# A minibinder against an SbsA Ig-like domain

A lone tryptophan lay in a loop at the binding site, among exposed strands and nonpolar side chains. It belonged to the target, an SbsA Ig-like domain-containing protein from Flavobacterium. All structures and outcomes here came from computation, and no affinity was measured.

Target sequence: MKKITLDPSIAAVVDIENIAHNERVVINFTSDANWVGDFAFKVYNSEKKNSEIVVVNALIVQDNQMTLTLEPAPQNIPDGTKYYEISSVSTKRLLFKGSLKINR

Starting binder, 83 residues: MSEKEEKIVKEAFKKYKKEIEELLKKSPNSRLGPVTLFEFGDRHKFFYATKFYNVDDEIFKKIQKIGKKFRKELKKKLKELEQ

Computed backbone of the complex, before any changes:
Amino acid sequence: MKKITLDPSIAAVVDIENIAHNERVVINFTSDANWVGDFAFKVYNSEKKNSEIVVVNALIVQDNQMTLTLEPAPQNIPDGTKYYEISSVSTKRLLFKGSLKINR
Amino acid sequence: MSEKEEKIVKEAFKKYKKEIEELLKKSPNSRLGPVTLFEFGDRHKFFYATKFYNVDDEIFKKIQKIGKKFRKELKKKLKELEQ
């Protein structure tokens, strides 16, 4: 099991790749403490974040588990390589980021 | 996190992962992706990022219950270390 030690100011990089066109993917972030507050999931066409893809109802938080659900195609997110971020709404802190790669 | 704390966290996760793997046998075509431990120095001392592919909703609800149990057991063991 890999361990990565983070500066609190640095988002954790979690790439979500090798998603087949019809594959449902769930990413579960399980912590020693409850996730408190509201969180936003955003998807961009590029790393520069100059074009946002609107995705709704993908992120659910229950106690110590934050769950990101990506439904199979046709999805909210087009095939190809996209980039995502999960941040705290109130603090604007970026918690998670990475690539989203959905194969055709 | 101290060496003693890290040992407790890794052992607890080993049990958590085993219980999840047993549940995934009941979900056809499901698979568990790589798991990474992230260590923070704030409200969250650590978290695991776990990827699930093609897991039935009913099975995933059971996985979430295991996650709550995992937190309770972990807090108990870490508190015992402080004594």

The binder's first strand paired with target residues Lys2 to Leu6, and its second ran along target Arg24 to Thr30. The loop between them approached the target's Trp35. All mutations were made in the binder, and each variant was compared with the parent sequence, the best design up to that point.

## The loop facing the tryptophan

With F47H and F70W, predicted binding was reduced. Binder Phe47 had rested against target Ala12, Phe29, Ser31, Trp35 and Phe96. Histidine stayed by Trp35 and hydrogen-bonded to Ser31 but left the others, plausibly because its smaller, polar ring covered greasy surface poorly. Trp70, in the second helix, added target Ser31 to an existing contact with Thr30.

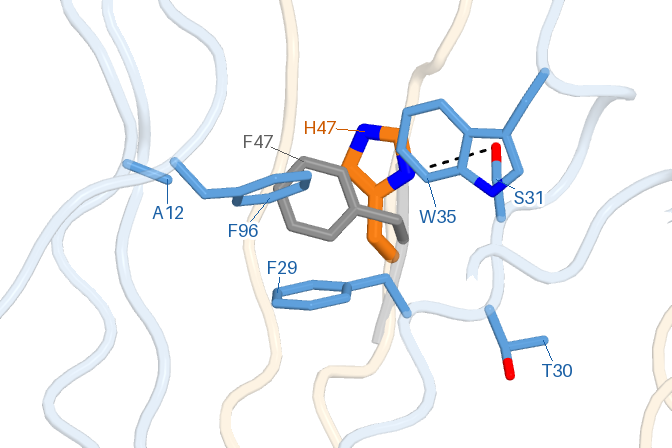
F47H, with the old side chain in gray, the new one in orange, and target residues including Phe29, Trp35 and Phe96 in blue. The close-ups each come from a single predicted structure, whose polar contacts are dashed; the text goes by what most predictions agree on, which may be fewer bonds.

The variant E39D, F47Y and Y48D came out behind in the prediction. The shorter Asp39 kept its first-strand backbone pairing but lost the salt bridge to target Lys3 and the hydrogen bond to Thr5. Tyr47 no longer reached target Ala12 or Phe29, and Asp48 gave up target Met1. Any of these losses could have contributed.

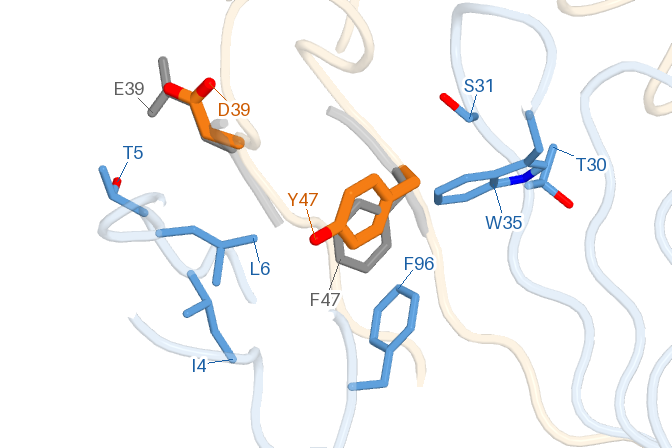
F47Y and E39D, with target Thr5, Leu6, Trp35 and Phe96.

R31M together with F47E was predicted to be very harmful. The complex could not be placed reliably, so the new contacts were unknown. Methionine could not reproduce binder Arg31's salt bridge to target Glu23, and a carboxylate at 47 probably suited the target's aromatic patch badly.

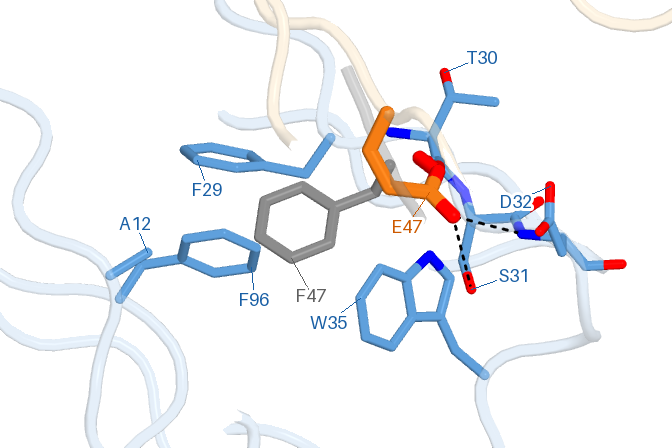
F47E, with target Phe29, Trp35 and Phe96.

Computed binding went up sharply with P34E and F46V. Pro34 had made no lasting contact, whereas Glu34 lay against target Lys2, and neighboring binder Val35 gained backbone pairing with that lysine. Removing proline may have let the first strand pair further along. Val46 only grazed target Asp32, which Phe46 had leaned on, while binder Phe38 gained target Phe96. Neither mutation was tested alone, and the pair became the parent sequence.

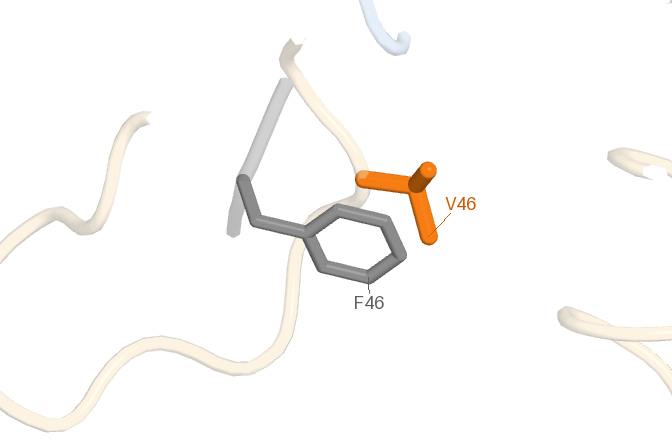
F46V, with the old binder laid onto the new pose and no target residue near enough to be drawn.

## The paired strands and their ends

E34P and F52P had a strongly negative predicted effect. No trustworthy complex emerged. Binder Phe52 had paired its backbone with target Val26 and rested on its side chain, and proline lacks the amide hydrogen such pairing uses. Since the starting design had docked with Pro34, the second-strand proline seemed the likelier disruption.

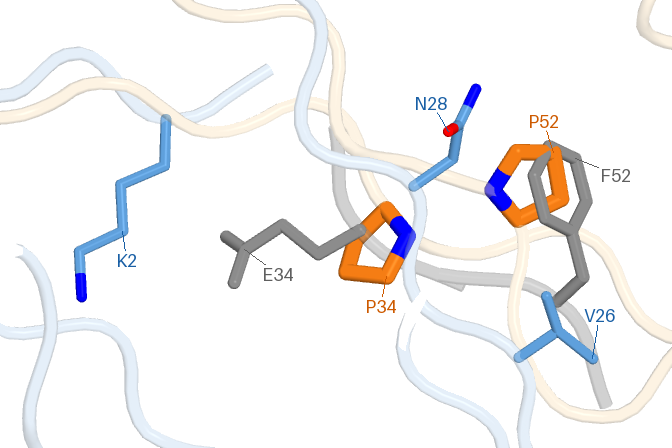
F52P and E34P, with the variant laid onto the earlier design's pose beside target Lys2, Val26 and Asn28.

Predicted binding was improved by K14E and D56S. Position 14, in the first helix, had no persistent target contact with either side chain, and loop position 56 only brushed target Arg24 before and after. The contacts did not explain the gain. Both mutations entered the parent sequence.

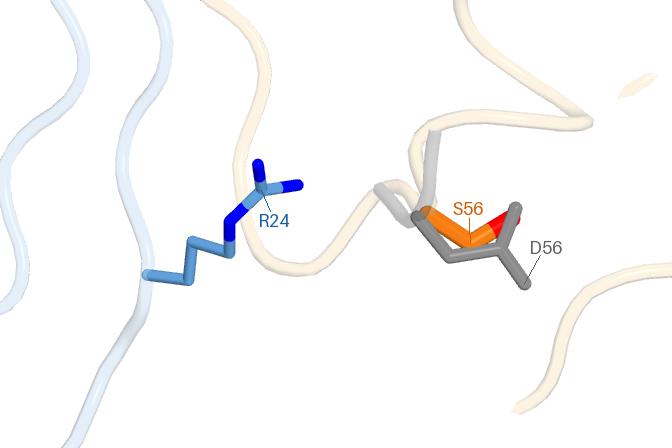
D56S, with target Arg24.

T36Y with N54S left predicted binding essentially unchanged. The larger Tyr36 extended threonine's contact with target Ile4 to Lys2 and Val14. Ser54 retained a hydrogen bond to target Glu23 and backbone pairing with Arg24, but lost asparagine's additional bond to the Arg24 backbone. Binder Glu39 also lost its salt bridge to target Lys3. Gains and losses may have cancelled, and the parent sequence was kept.

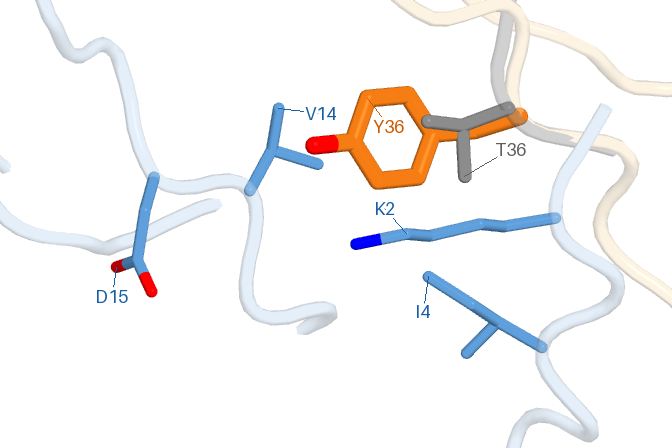
T36Y, with target Lys2, Ile4 and Val14.

## The central aromatic cluster and its neighbors

F47H and Y48F came out far behind in the prediction. In this parent, Phe47 touched target Leu6, Thr30, Ser31, Trp35 and Phe96, and histidine kept only Ser31 and Trp35. Phe48 preserved tyrosine's backbone and side-chain contacts with target Thr30. The visible damage therefore centered on 47, though the missing hydroxyl at 48 could also have mattered.

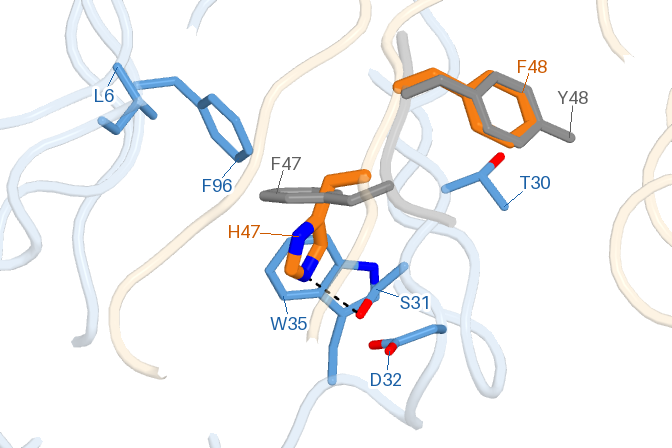
F47H and Y48F, with target Leu6, Thr30, Trp35 and Phe96.

Computed binding fell steeply with E6Q and V46K. Binder position 6, in the first helix, hardly reached target Lys3 in either form. Lys46 kept valine's backbone bonds to target Asp32 but formed no salt bridge, despite the complementary charge. Elsewhere, binder Val35 lost its pairing with target Lys2, and binder Phe38 left target Phe96. The mutated residues' own contacts offered no explanation.

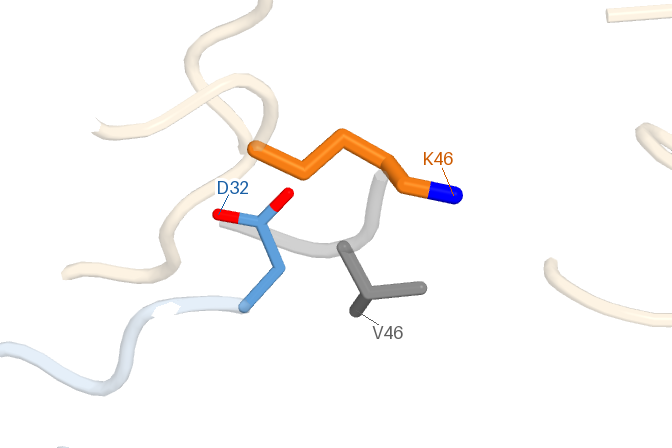
V46K, with target Asp32.

The combination of T36V, F38I and F47H was predicted to be very harmful. Val36 touched target Ile4 just as threonine had. Binder Phe38, however, had spanned target Ile4, Leu6, Ala12, Val14 and Phe96, and isoleucine reached only Phe96. His47 bonded to target Ser31 but left Leu6, Trp35 and Phe96. Replacing both phenyl rings probably left the shared nonpolar surface underfilled.

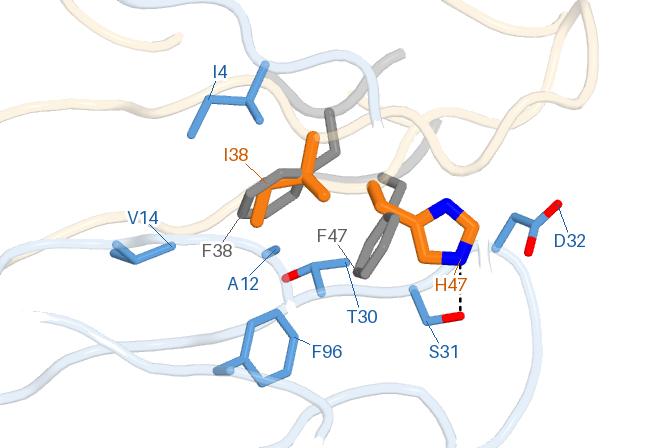
F47H and F38I, with target Ile4, Val14, Ser31 and Phe96.

For E6Q with A49K, predicted binding was greatly reduced. Gln6 again only skimmed target Lys3. On the second strand, Ala49 had touched target Phe29, and lysine added Val14, Ile27 and a hydrogen bond to the Asp15 backbone. Those extra contacts may have come at the cost of burying a long, charged side chain among nonpolar ones. Binder Val35 also lost its pairing with target Lys2.

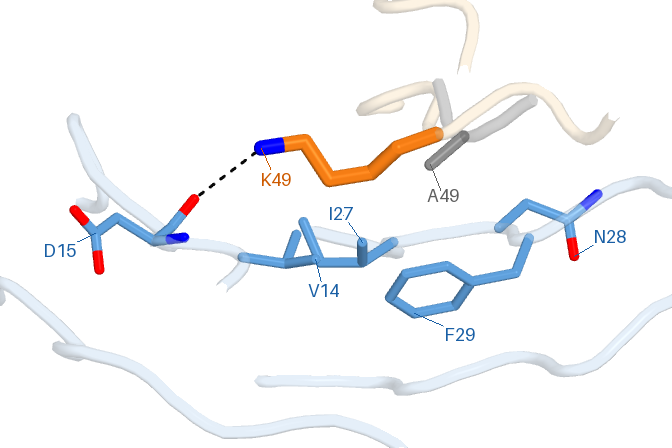
A49K, with target Val14, Asp15, Ile27 and Phe29.

F38L, V46N and Y48S had a large negative effect in the prediction. Leu38 held target Ile4 and Leu6 but not Ala12, Val14 or Phe96. Asn46 hydrogen-bonded to target Asp32 in place of valine's backbone pairing. Ser48 stayed paired with target Thr30 without lying against it as tyrosine had. Smaller side chains at 38 and 48 likely left too much of the target uncovered.

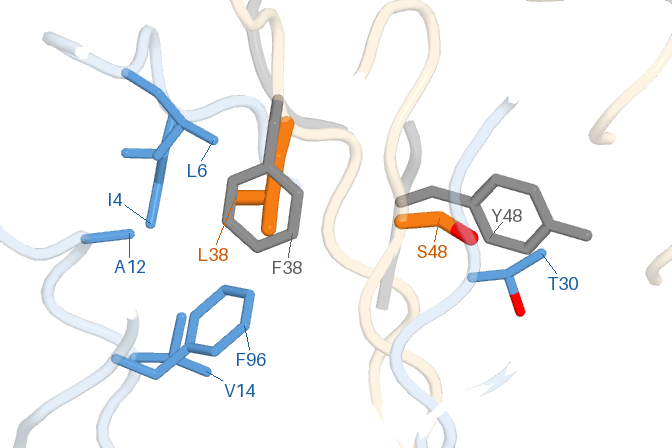
F38L and Y48S, with target Ile4, Val14, Thr30 and Phe96.

## The second strand and the flanking helices

The variant E6L, F40L and K51E came out ahead in the prediction. Binder Leu6 had no lasting target contact, and Leu40 met the target's Leu6 as phenylalanine had. Glu51 kept target Ile27 but lost lysine's contacts with Ile16 and the Asp15 backbone. Meanwhile, binder Glu34 gained a hydrogen bond to the backbone of target Lys2, and binder Thr36 settled against that residue. Better seating of the first strand was one possible explanation, although no single mutation could be credited. All three were carried into the parent sequence.

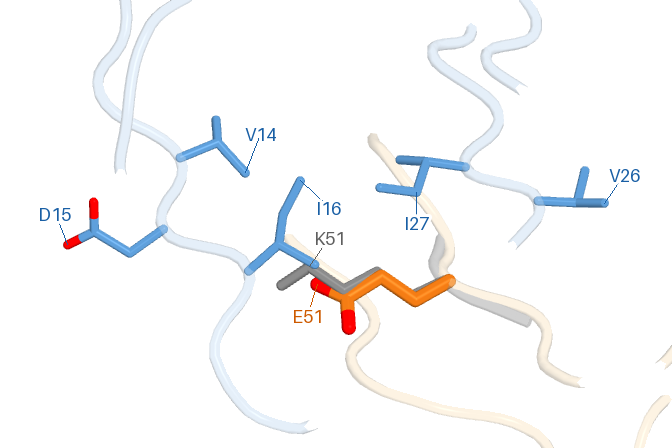
K51E, with target Asp15, Ile16 and Ile27.

Computed binding went down with Y48F and E51I. Phe48 kept the contacts with target Thr30, and Ile51 touched target Ile27 as glutamate had, so the added hydrophobicity reached no new partner. Farther away, binder Glu34 parted from target Lys2 and binder Val35 from target Met1. The local contacts did not account for the decline.

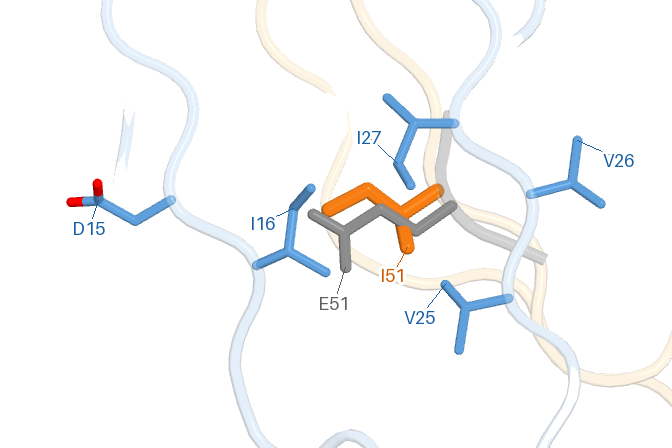
E51I, with target Ile16, Val25 and Ile27.

T36V, A49V and R71M were together predicted to be harmful. Val36 matched threonine's contacts, Val49 added target Val14 to Phe29, and Met71 in the second helix spread from target Thr30 to Ser31 and Asp32. Yet the binder's Glu34 and Val35 again slipped from the target's Lys2 and Met1. As with lysine, extra bulk at 49 may have crowded the interface.

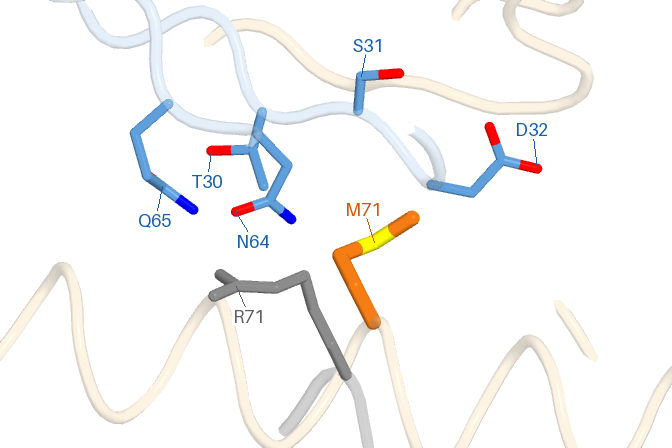
R71M, with target Thr30, Ser31 and Asp32.

## Across both strands

Predicted binding dropped markedly with E39I, F47H and D57K. Ile39 kept its backbone pairing but could not form the salt bridge to target Lys3. Lys57, in the second helix, lost aspartate's bridge to target Arg24 and brought a like charge near it. His47 withdrew from target Leu6, Thr30 and Phe96. Both charge matching and nonpolar coverage appeared to suffer.

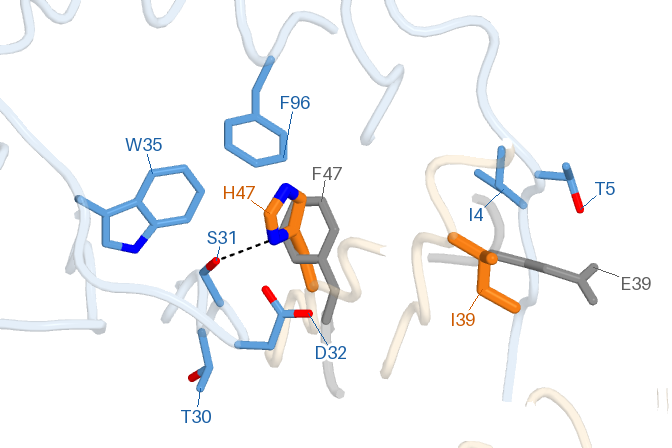
F47H and E39I, with target Ile4, Thr5, Trp35 and Phe96.

With V35P, F38I and F47H, the predicted effect was strongly negative. Binder Pro35 retained a backbone bond to target Lys2 but lost valine's contact with Met1. Ile38 kept target Val14 and Phe96 while leaving Ile4 and Leu6, and His47 also left Leu6. Neither position now covered that target leucine, again suggesting an underfilled center.

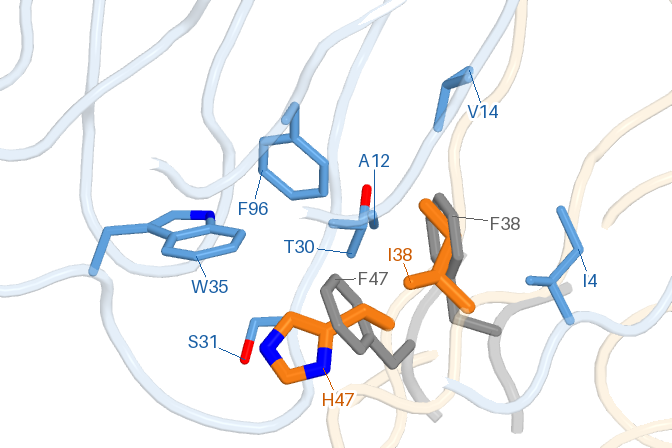
F47H and F38I, with target Ile4, Val14, Trp35 and Phe96.

Y48Q and V55G finished far behind the parent sequence in the prediction. Gln48 still touched and hydrogen-bonded to target Thr30, but tyrosine's backbone pairing was gone. Gly55 kept its backbone bond to target Arg24 and had no side chain to rest on Val26. The second strand was probably loosened at both ends.

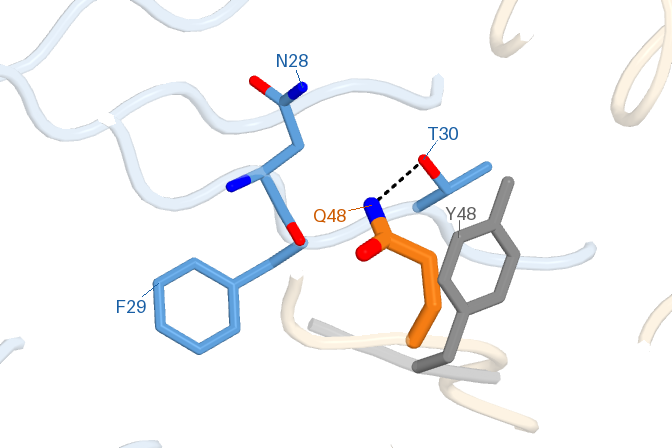
Y48Q, with target Asn28, Phe29 and Thr30.

F38I with Y48L sent computed binding far down. Ile38 touched target Leu6 and Ala12 but lost Ile4, Val14 and Phe96. Leu48 remained paired with target Thr30 without tyrosine's side-chain contact. Both replacements were hydrophobic, which suggested that the breadth of an aromatic ring mattered as well as its greasiness.

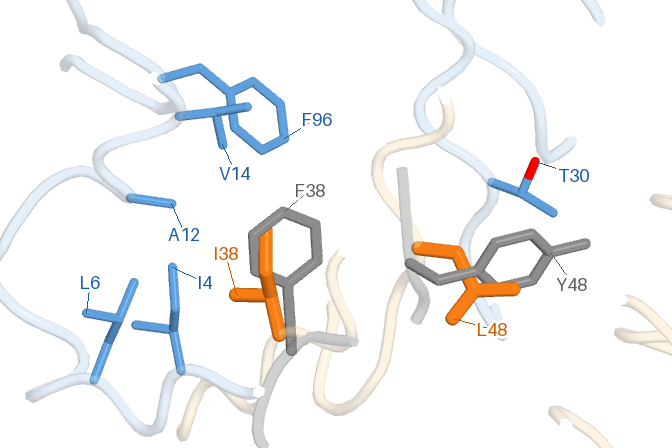
F38I and Y48L, with target Ile4, Val14, Thr30 and Phe96.

## The whole interface

The best design carried E6L, K14E, P34E, F40L, F46V, K51E and D56S. Its predicted binding was greatly improved over the start, and its interface was modelled with confidence.

Final binder: MSEKELKIVKEAFEKYKKEIEELLKKSPNSRLGEVTLFELGDRHKVFYATEFYNVSDEIFKKIQKIGKKFRKELKKKLKELEQ

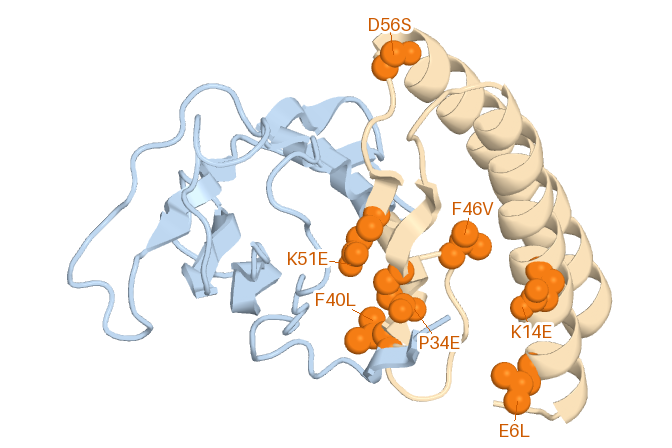
The final complex, with the target in pale blue, the binder in pale orange and the side chains changed from the start as orange spheres.

The predictions favored two binder strands with intact backbone pairing, one along target Lys2 to Leu6 and the other along Arg24 to Asp32. Between them, they favored phenylalanine at binder 38 and 47, covering target Ile4, Leu6, Val14, Trp35 and Phe96. They also preferred tyrosine at 48 over target Thr30 and a small alanine at 49 against target Phe29. Binder Phe52 and Val55 supplied nonpolar cover for target Val26.

At the rim, the preferred design placed binder Glu34 by target Lys2 and Glu39 by Lys3, with binder Asp57 facing target Arg24 and binder Arg31 facing target Glu23. Valine at 46, leucine at 40 and glutamate at 51 accompanied predicted gains.

Since mutations always came in groups, these preferences were inferences. On that basis, the predictions argued against proline in the paired strands, polar replacements at 47, smaller side chains at 38 or 48, added bulk at 49, and a positive charge facing target Arg24.